# Swaps in a minibinder against a Xanthomonadaceae DUF600 protein

A leucine, the second of an adjacent pair on a loop, is the landmark of this site on the target, a DUF600 family protein from Xanthomonadaceae. Elsewhere the site offers acidic side chains and stretches of accessible backbone. All structures and binding outcomes here are computed predictions, with nothing measured experimentally.

Target: MLDAIAIQQAQERVVREVAACVTDVMEGEWGAREWKRIGLHAEIDTEGGRRISSQTSAIAAAPAQPLEDVDFRLSRAAKEALVALRETMREERGAWSSVLLTIEPSGRFSFDFSYEPPRRLAGDLLYSPLDGFLDRYKAETGAR

Starting binder, 71 residues: SEILRDGNLIVEIIEKPFKNGSKRGRAIVRIYTKDGKLLEEKTLKSLKFPFTEEQKKAQLRFYRKKYPEVK

Folding the sequences together gives this model.
Amino acid sequence: MLDAIAIQQAQERVVREVAACVTDVMEGEWGAREWKRIGLHAEIDTEGGRRISSQTSAIAAAPAQPLEDVDFRLSRAAKEALVALRETMREERGAWSSVLLTIEPSGRFSFDFSYEPPRRLAGDLLYSPLDGFLDRYKAETGAR
Amino acid sequence: SEILRDGNLIVEIIEKPFKNGSKRGRAIVRIYTKDGKLLEEKTLKSLKFPFTEEQKKAQLRFYRKKYPEVK
């Protein structure tokens, strides 16, 4: 009971911090965009030192403009929230190696954890969990 | 761009660094046959440049396995 509550609270903190990052785009300016879905894939490896690898996607459009897949920076706070979630889960579930997070504008979210060895931190750049994220969004919603 | 070849299989990697002073960006990967048929095109995200030779070879090995019918 208490572990489940703590995990839920830690997940909600991650969601809040990640959503707060979306306008800190890697290139250009966020502008008048409104996001329709956020995706995050993160790998965490504590063997020999703390390392985090992340990929981000914000499916977004400005009014009357086509949808885009926008890269954004994770803040230190978002990274700390991810680490805190992993630590909160460690005792109950073991320390996951990677997570795929999806956030909807409604506030609904989905976490998908993996305990398999981290692939991107190991140098496998072919591993692209957010590949096709925009296309999947379009297929699911009929949006353009 | 970088072109990797195994027989009739061609893997082209087009680096797209962000215009923000970082060593990070995207890449476009195109897989096609020597006679020009495009088999697949995808965008890889959150890459750090430059790619090593081992990373490029891994790309070719992956697509070699994916398209065994292309000699």
């Amino acid at each position: 009971m208490l572990d489940a509550i703590a995990i839920q609270q830690a997940q909600e903190r991650v969601v809040r911090e990640v959503a707060a990052c979306v306008t800190d785009v890697m290139e250009g300016e966020w502008g008048a965009r409104e996001w329709k879905r956020i995706g995050l894939h993160a790998e965490i490896d504590t063997e020999g030192g703390r390392r985090i690898s992340s990929q981000t996607s914000a499916i977004a459009a400005a009014p009357a403009q086509p949808l885009e897949d926008v890269d954004f920076r994770l803040s230190r706070a978002a990274k700390e929230a991810l680490v805190a979630l992993r630590e909160t889960m460690r005792e109950e579930r073991g320390a996951w190696s990677s997570v795929l997070l999806t956030i909807e504008p409604s506030g609904r979210f989905s976490f998908d954890f993996s305990y398999e060895p981290p692939r991107r931190l190991a140098g496998d750049l072919l591993y692209s969990p957010l590949d096709g994220f925009l296309d999947r969004y379009k297929a699911e919603t009929g949006a353009r | 761009s970088e072109i990797l070849r195994d027989g009739n299989l061609i893997v082209e990697i087009i680096e797209k660094p962000f215009k923000n002073g970082s060593k990070r960006g995207r890449a476009i990967v195109r897989i096609y046959t020597k006679d020009g048929k495009l088999l697949e095109e995808k965008t890889l995200k959150s890459l750090k440049f430059p790619f090593t030779e081992e990373q490029k070879k891994a790309q070719l090995r992956f697509y070699r396995k994916k398209y065994p019918e292309v000699k």

At the start, binder Q59 and F62 lie against that leucine, target L126, while binder L47, F51 and Q55 cover its neighbour L125. Binder R26 pairs with target D71, and binder K45 with both D69 and D71. Each candidate is made from the running best and compared with it.

## A58→K

The helix swap A58→K leaves predicted binding about level, so the starting design remains the running best. Alanine has no steady partner, and lysine only grazes target D124, apparently too little for the opposite charges to matter.

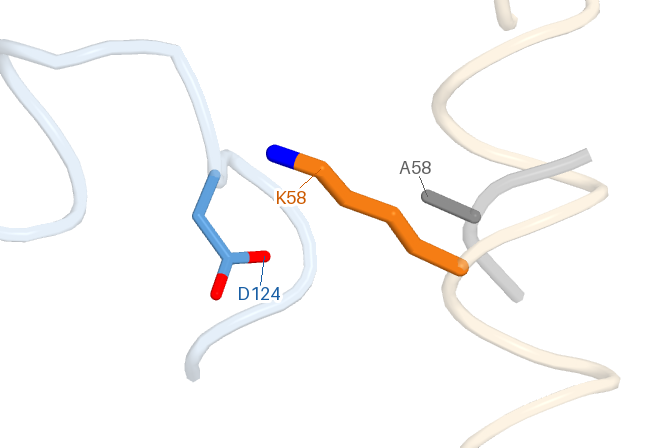
A58→K beside target D124, with the old side chain gray, the new one orange and target residues blue. Dashes in these pictures mark polar contacts in a single prediction; the description keeps to bonds found in a majority of the models.

## R26→N and F51→D

Together, R26→N and F51→D are expected to reduce affinity sharply. No reliable bound arrangement emerges. Asparagine cannot reproduce the strand arginine's salt bridge to target D71, and aspartate puts charge where a loop phenylalanine covered target L125. Either could be responsible.

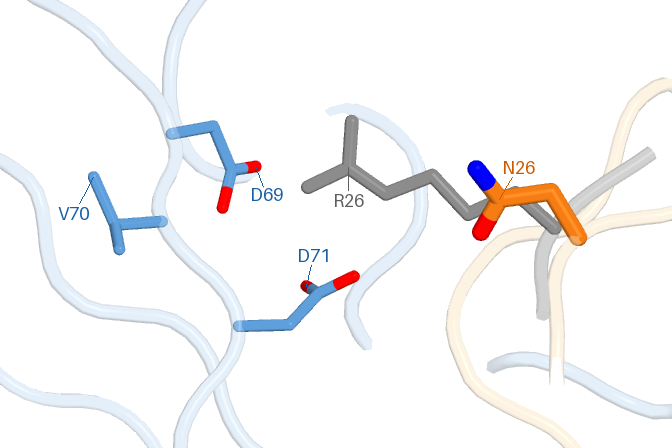
R26→N with target D69, V70 and D71.

## A58→K and Q59→I

Pairing A58→K with Q59→I is predicted to boost binding greatly, and both enter the running best. Since K58 alone changed little, the gain points to I59, at least alongside K58. Isoleucine meets target L126 as glutamine did, but with a wholly nonpolar surface. New hydrogen bonds also link binder K42 to the L126 backbone, and the binder's T43 backbone to target S128 and D131.

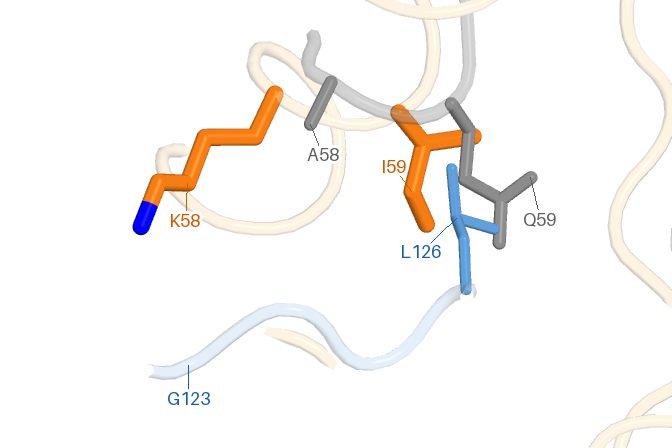
Q59→I and A58→K with target G123 and L126.

## I59→Q and F62→I

With I59→Q and F62→I in the helix, the modelled interaction gets weaker. Glutamine hydrogen-bonds to the backbone of target G123 and L126, while binder position 62 moves from L126 to target D124. Giving up I59 may explain the decline despite the added bonds, but the effect of I62 is not isolated.

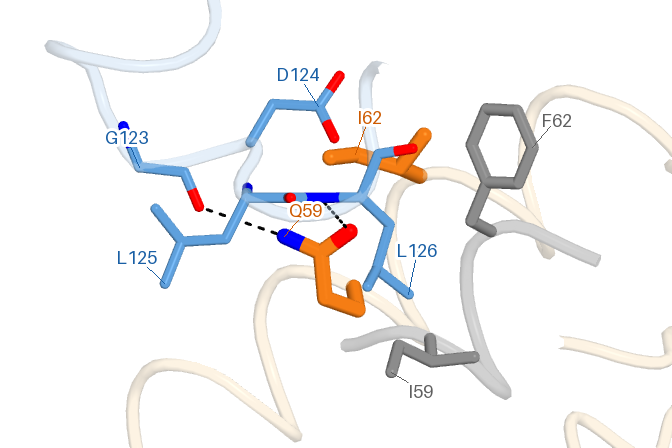
I59→Q and F62→I against target G123 through L126.

## K19→E and K71→E

The charge reversals K19→E and K71→E are disfavored by the calculation. Binder loop residue 19 loses its backbone hydrogen bond and packing with target E27, and binder T43 loses its bonds too. Repulsion from E27 is plausible, as binder position 71 has no steady contact in either form.

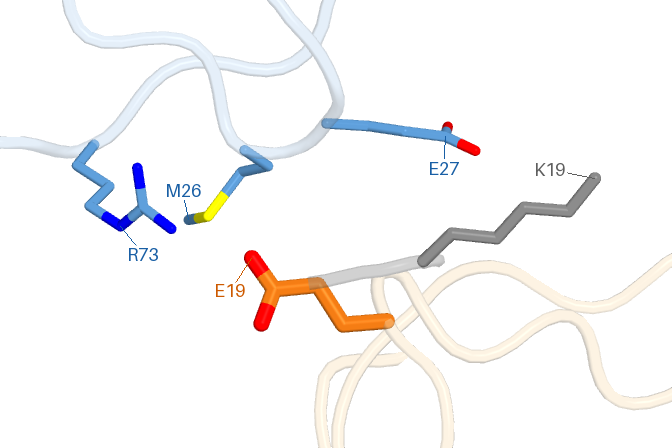
K19→E near target M26, E27 and R73.

## R26→K, L47→E and I59→Q

Combining R26→K, L47→E and I59→Q is predicted to diminish binding severely. The binder cannot be placed with confidence, so only the old contacts offer clues. The swaps alter the partner of target D69 and D71, replace a leucine against target L125 with an acid, and remove the isoleucine on L126.

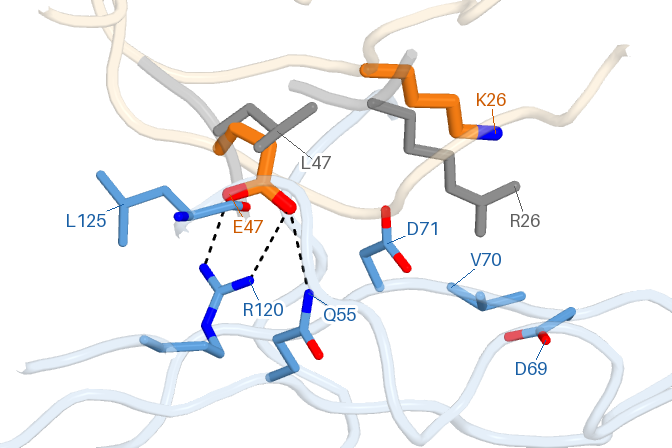
L47→E and R26→K with target residues including D69, D71, R120 and L125.

## F18→Y

On its own, F18→Y is expected to reduce affinity. This loop ring still rests on target M26 and E27 and now hydrogen-bonds to D71. However, binder R26 trades target D69 for E27, and binder K42 loses its bond to the target's L126 backbone. The hydroxyl seems to disturb more than it adds.

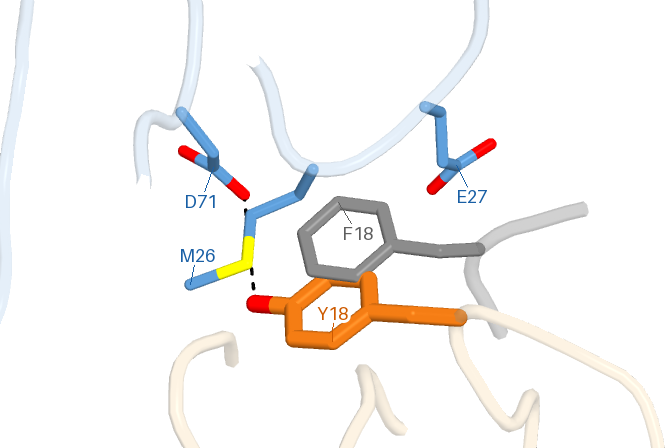
F18→Y among target M26, E27 and D71.

## R26→K and F51→M

The modelled interaction gets much weaker with R26→K and F51→M. Lysine pairs with target E27 in place of D69 and D71, and methionine only brushes target L125. Positive charge alone may not substitute for arginine's broad hydrogen-bonding group, though the second swap clouds that reading.

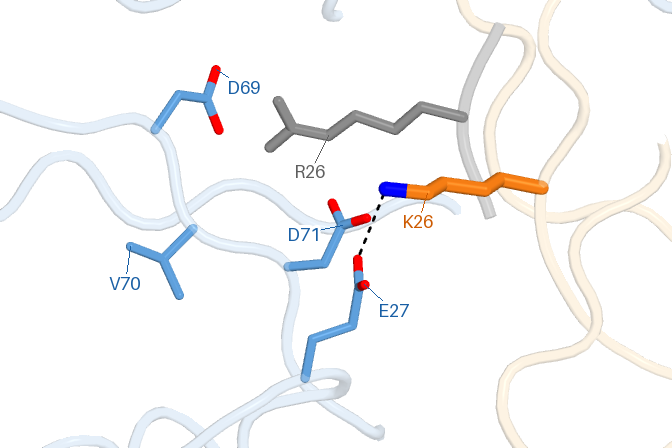
R26→K with target E27, D69, V70 and D71.

## L44→V, F51→L and I59→Q

The calculation strongly favors L44→V, F51→L and I59→Q, which all join the running best. Strand residue V44 touches target S128 as well as L126, L51 scarcely reaches target L125, and Q59 bonds to the backbone of target G123 and L125.

Binder I13, V29 and K42 now close against L126 as F62 leaves it, suggesting that smaller side chains let the leucine settle differently. This candidate differs from the first only by V44 and L51, so that pair shares the credit.

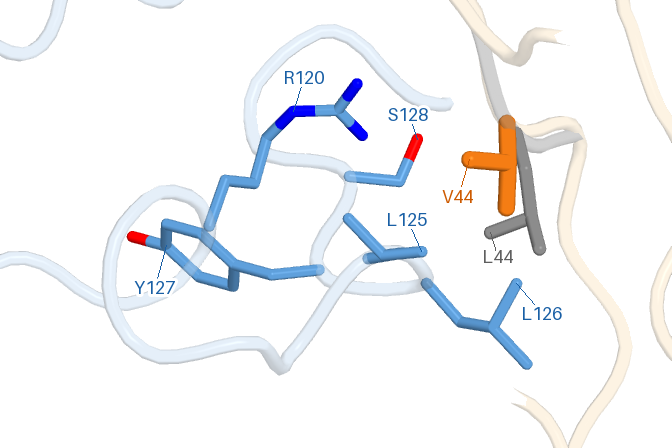
L44→V with target R120 and L125 through S128.

## R26→D, Q59→N and F62→E

Introducing R26→D, Q59→N and F62→E is expected to reduce affinity substantially. Asparagine keeps hydrogen bonds to the target loop's backbone, but binder D26 now sits near target D71, and binder E62 near target D124. Repulsion between these acids is the likeliest cost.

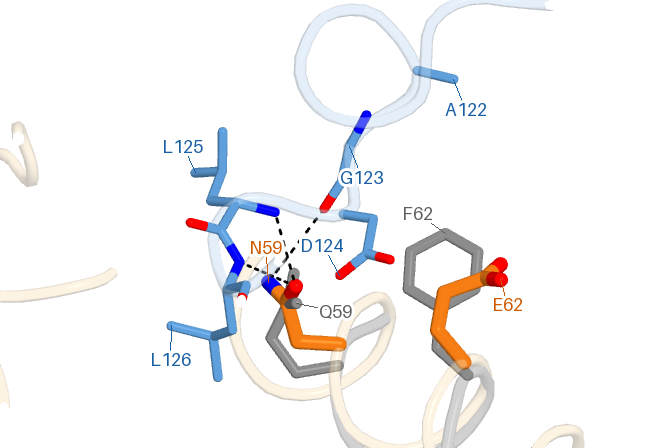
Q59→N and F62→E along target A122 through L126.

## F62→I

Made alone, F62→I is expected to enhance affinity, and it is carried forward. Both side chains lie against target D124, so the benefit may be indirect. Binder R26 gains a salt bridge to target E27 and the binder's K45 backbone bonds to target Q55, although binder F18 and K19 let go of E27.

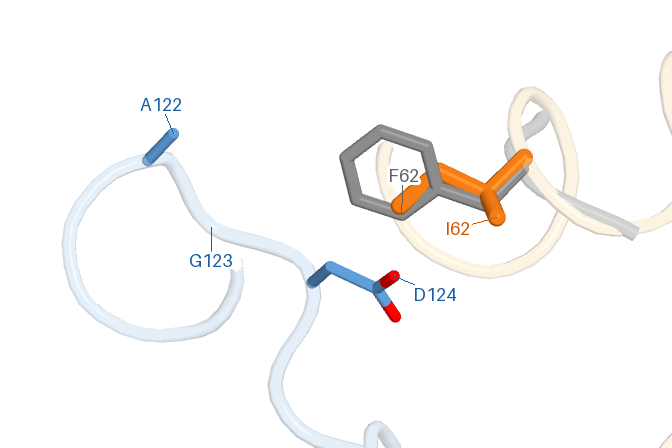
F62→I beside target A122, G123 and D124.

## V44→Y and Q59→M

V44→Y with Q59→M makes the modelled interaction far weaker. Both new residues touch target L126, but methionine cannot make glutamine's hydrogen bonds to the target backbone, and binder I13 and V29 lose L126. The bulky tyrosine may also crowd the leucine out of place.

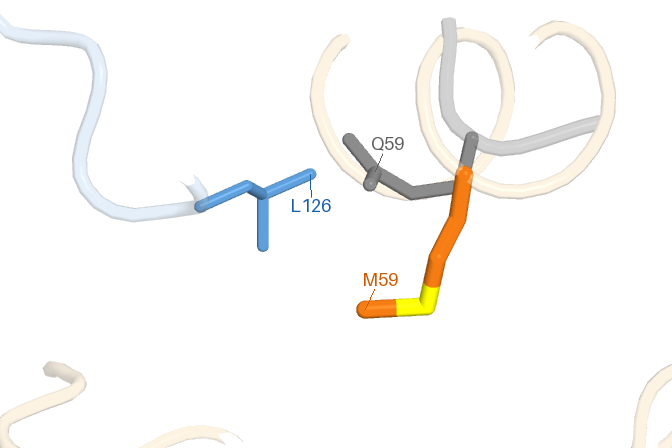
Q59→M at target L126, with the old binder laid onto the new pose.

## I13→M, R26→V and K45→I

The set I13→M, R26→V and K45→I is heavily disfavored by the calculation. M13 retains contact with target L126, and I45 keeps the backbone bond to target Q55. The salt bridges to target E27, D69 and D71 disappear, probably leaving this acidic patch poorly matched by nonpolar side chains.

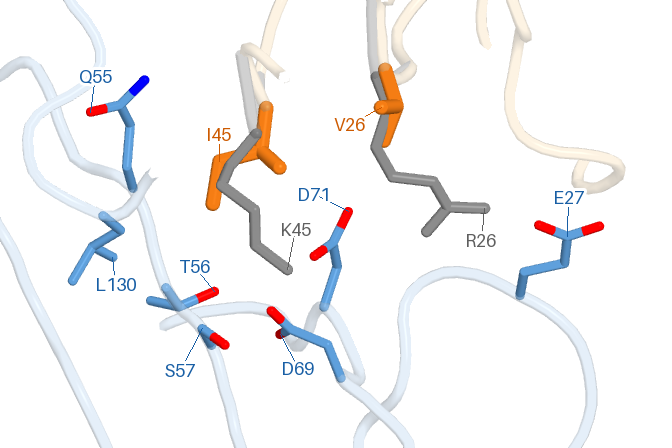
K45→I and R26→V with target residues including E27, Q55, D69 and D71.

## R26→Y and I62→Y

Two tyrosines, R26→Y and I62→Y, are predicted to diminish binding greatly. Y26 gives up the salt bridges to target E27 and D71 and hardly reaches the latter. Y62 exchanges contact with target D124 for a hydrogen bond to target R119, which apparently cannot compensate.

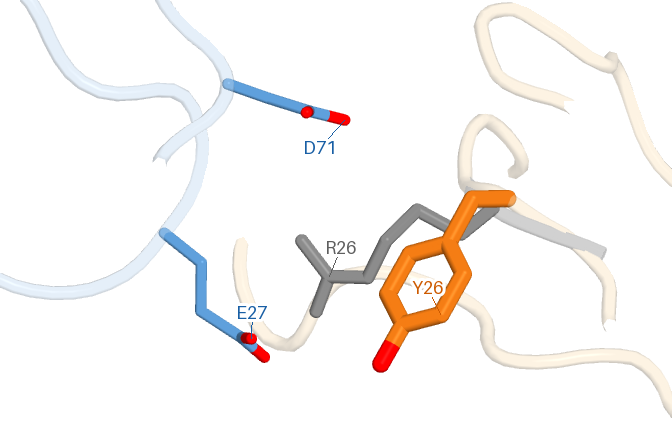
R26→Y near target E27 and D71.

## V44→L, K58→A and I62→Y

After V44→L, K58→A and I62→Y, the modelled interaction gets much weaker. Helix positions 58 and 62 lose target G123 and D124 respectively, and the binder shifts. L44 still meets target L126, but binder I13 no longer does. The fit around the loop seems to suffer, with no single swap clearly at fault.

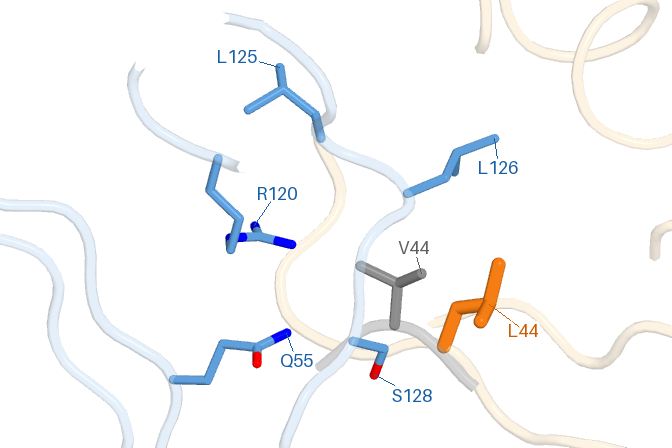
V44→L with target Q55, R120, L125, L126 and S128.

## K42→H

Expected affinity is essentially unchanged by K42→H, and the running best keeps lysine. On this binder strand, histidine replaces a hydrogen bond to the target's L126 backbone with one to S128 and stays against target D131. It looks like an even trade.

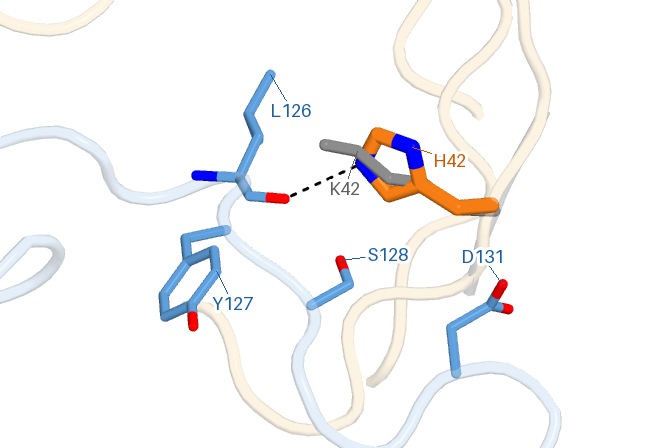
K42→H with target L126, Y127, S128 and D131.

## F18→D and L51→F

The calculation disfavors F18→D combined with L51→F. F51 restores packing against target L125, but binder position 18 loses its contact with target M26 and brings negative charge close to D71. That mismatch may be the cause, although F51 is not tested separately.

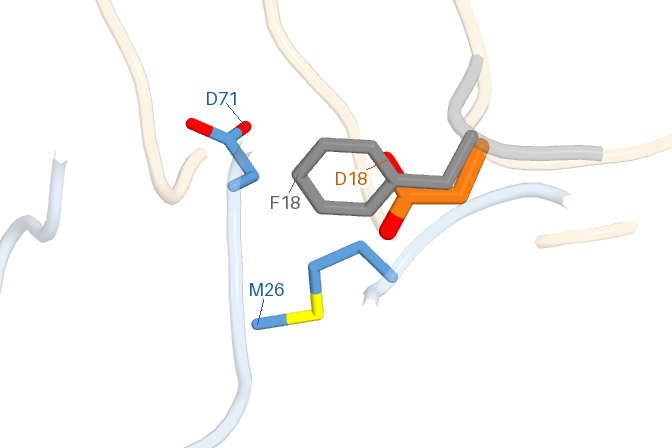
F18→D near target M26 and D71.

## K42→I, K45→N and Q59→Y

K42→I, K45→N and Q59→Y are together expected to reduce affinity drastically. No dependable complex is predicted. The swaps remove side chains that bonded to the target's leucine loop, along with the lysine that paired with target D69 and D71, so both regions may be undermined.

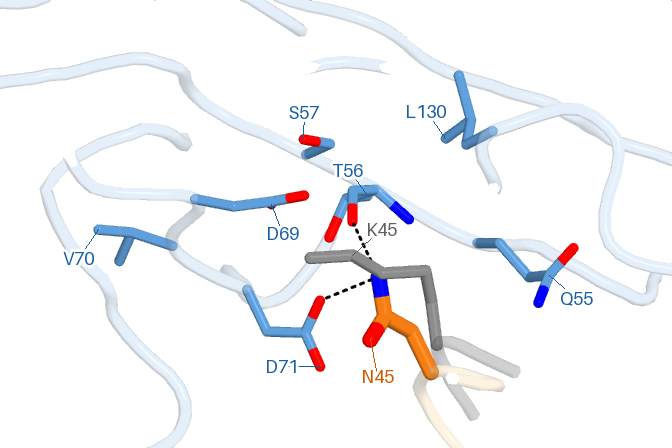
K45→N with target residues including Q55, T56, S57, D69 and D71.

## The resulting design: L44→V, F51→L, A58→K and F62→I

The best design overall is the candidate made by F62→I alone. Its accumulated swaps are predicted to boost binding greatly over the start, and its interface is modelled with confidence.

Final binder: SEILRDGNLIVEIIEKPFKNGSKRGRAIVRIYTKDGKLLEEKTVKSLKFPLTEEQKKKQLRIYRKKYPEVK

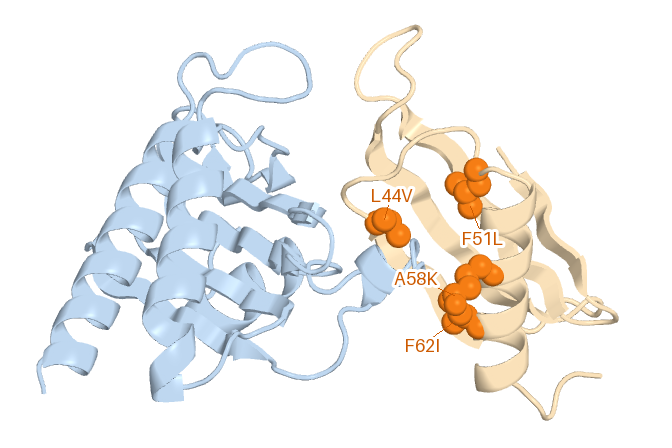
The whole final complex, with the target pale blue, the binder pale orange and side chains that differ from the start as orange spheres.

## What this target wants from a binder

The predictions favor a close, largely nonpolar surround for target L126, supplied by binder I13, V29, V44, L47 and Y63, with binder L47 and Q55 covering target L125. Compact side chains do well nearby: V44 and L51 as a pair, and isoleucine over phenylalanine at 62 once that pair is present. Candidates with tyrosine at 44, 59 or 62 fare poorly, though all carry other swaps.

The favored design also hydrogen-bonds to this target loop through binder Q59, K42 and the T43 backbone. Histidine serves about equally at 42. Position 59 needs judging in context, since isoleucine is favored in the early setting while the best design uses glutamine.

At target E27, D69 and D71, the predictions favor binder R26 and K45, with phenylalanine at 18 against target M26. Every candidate replacing R26 or K45 is strongly disfavored, even with lysine at 26, although neither is ever swapped alone. The calculations argue against placing acids opposite this patch or the leucine loop, and against assuming that an extra hydrogen bond, such as that of Y18, will strengthen the interface.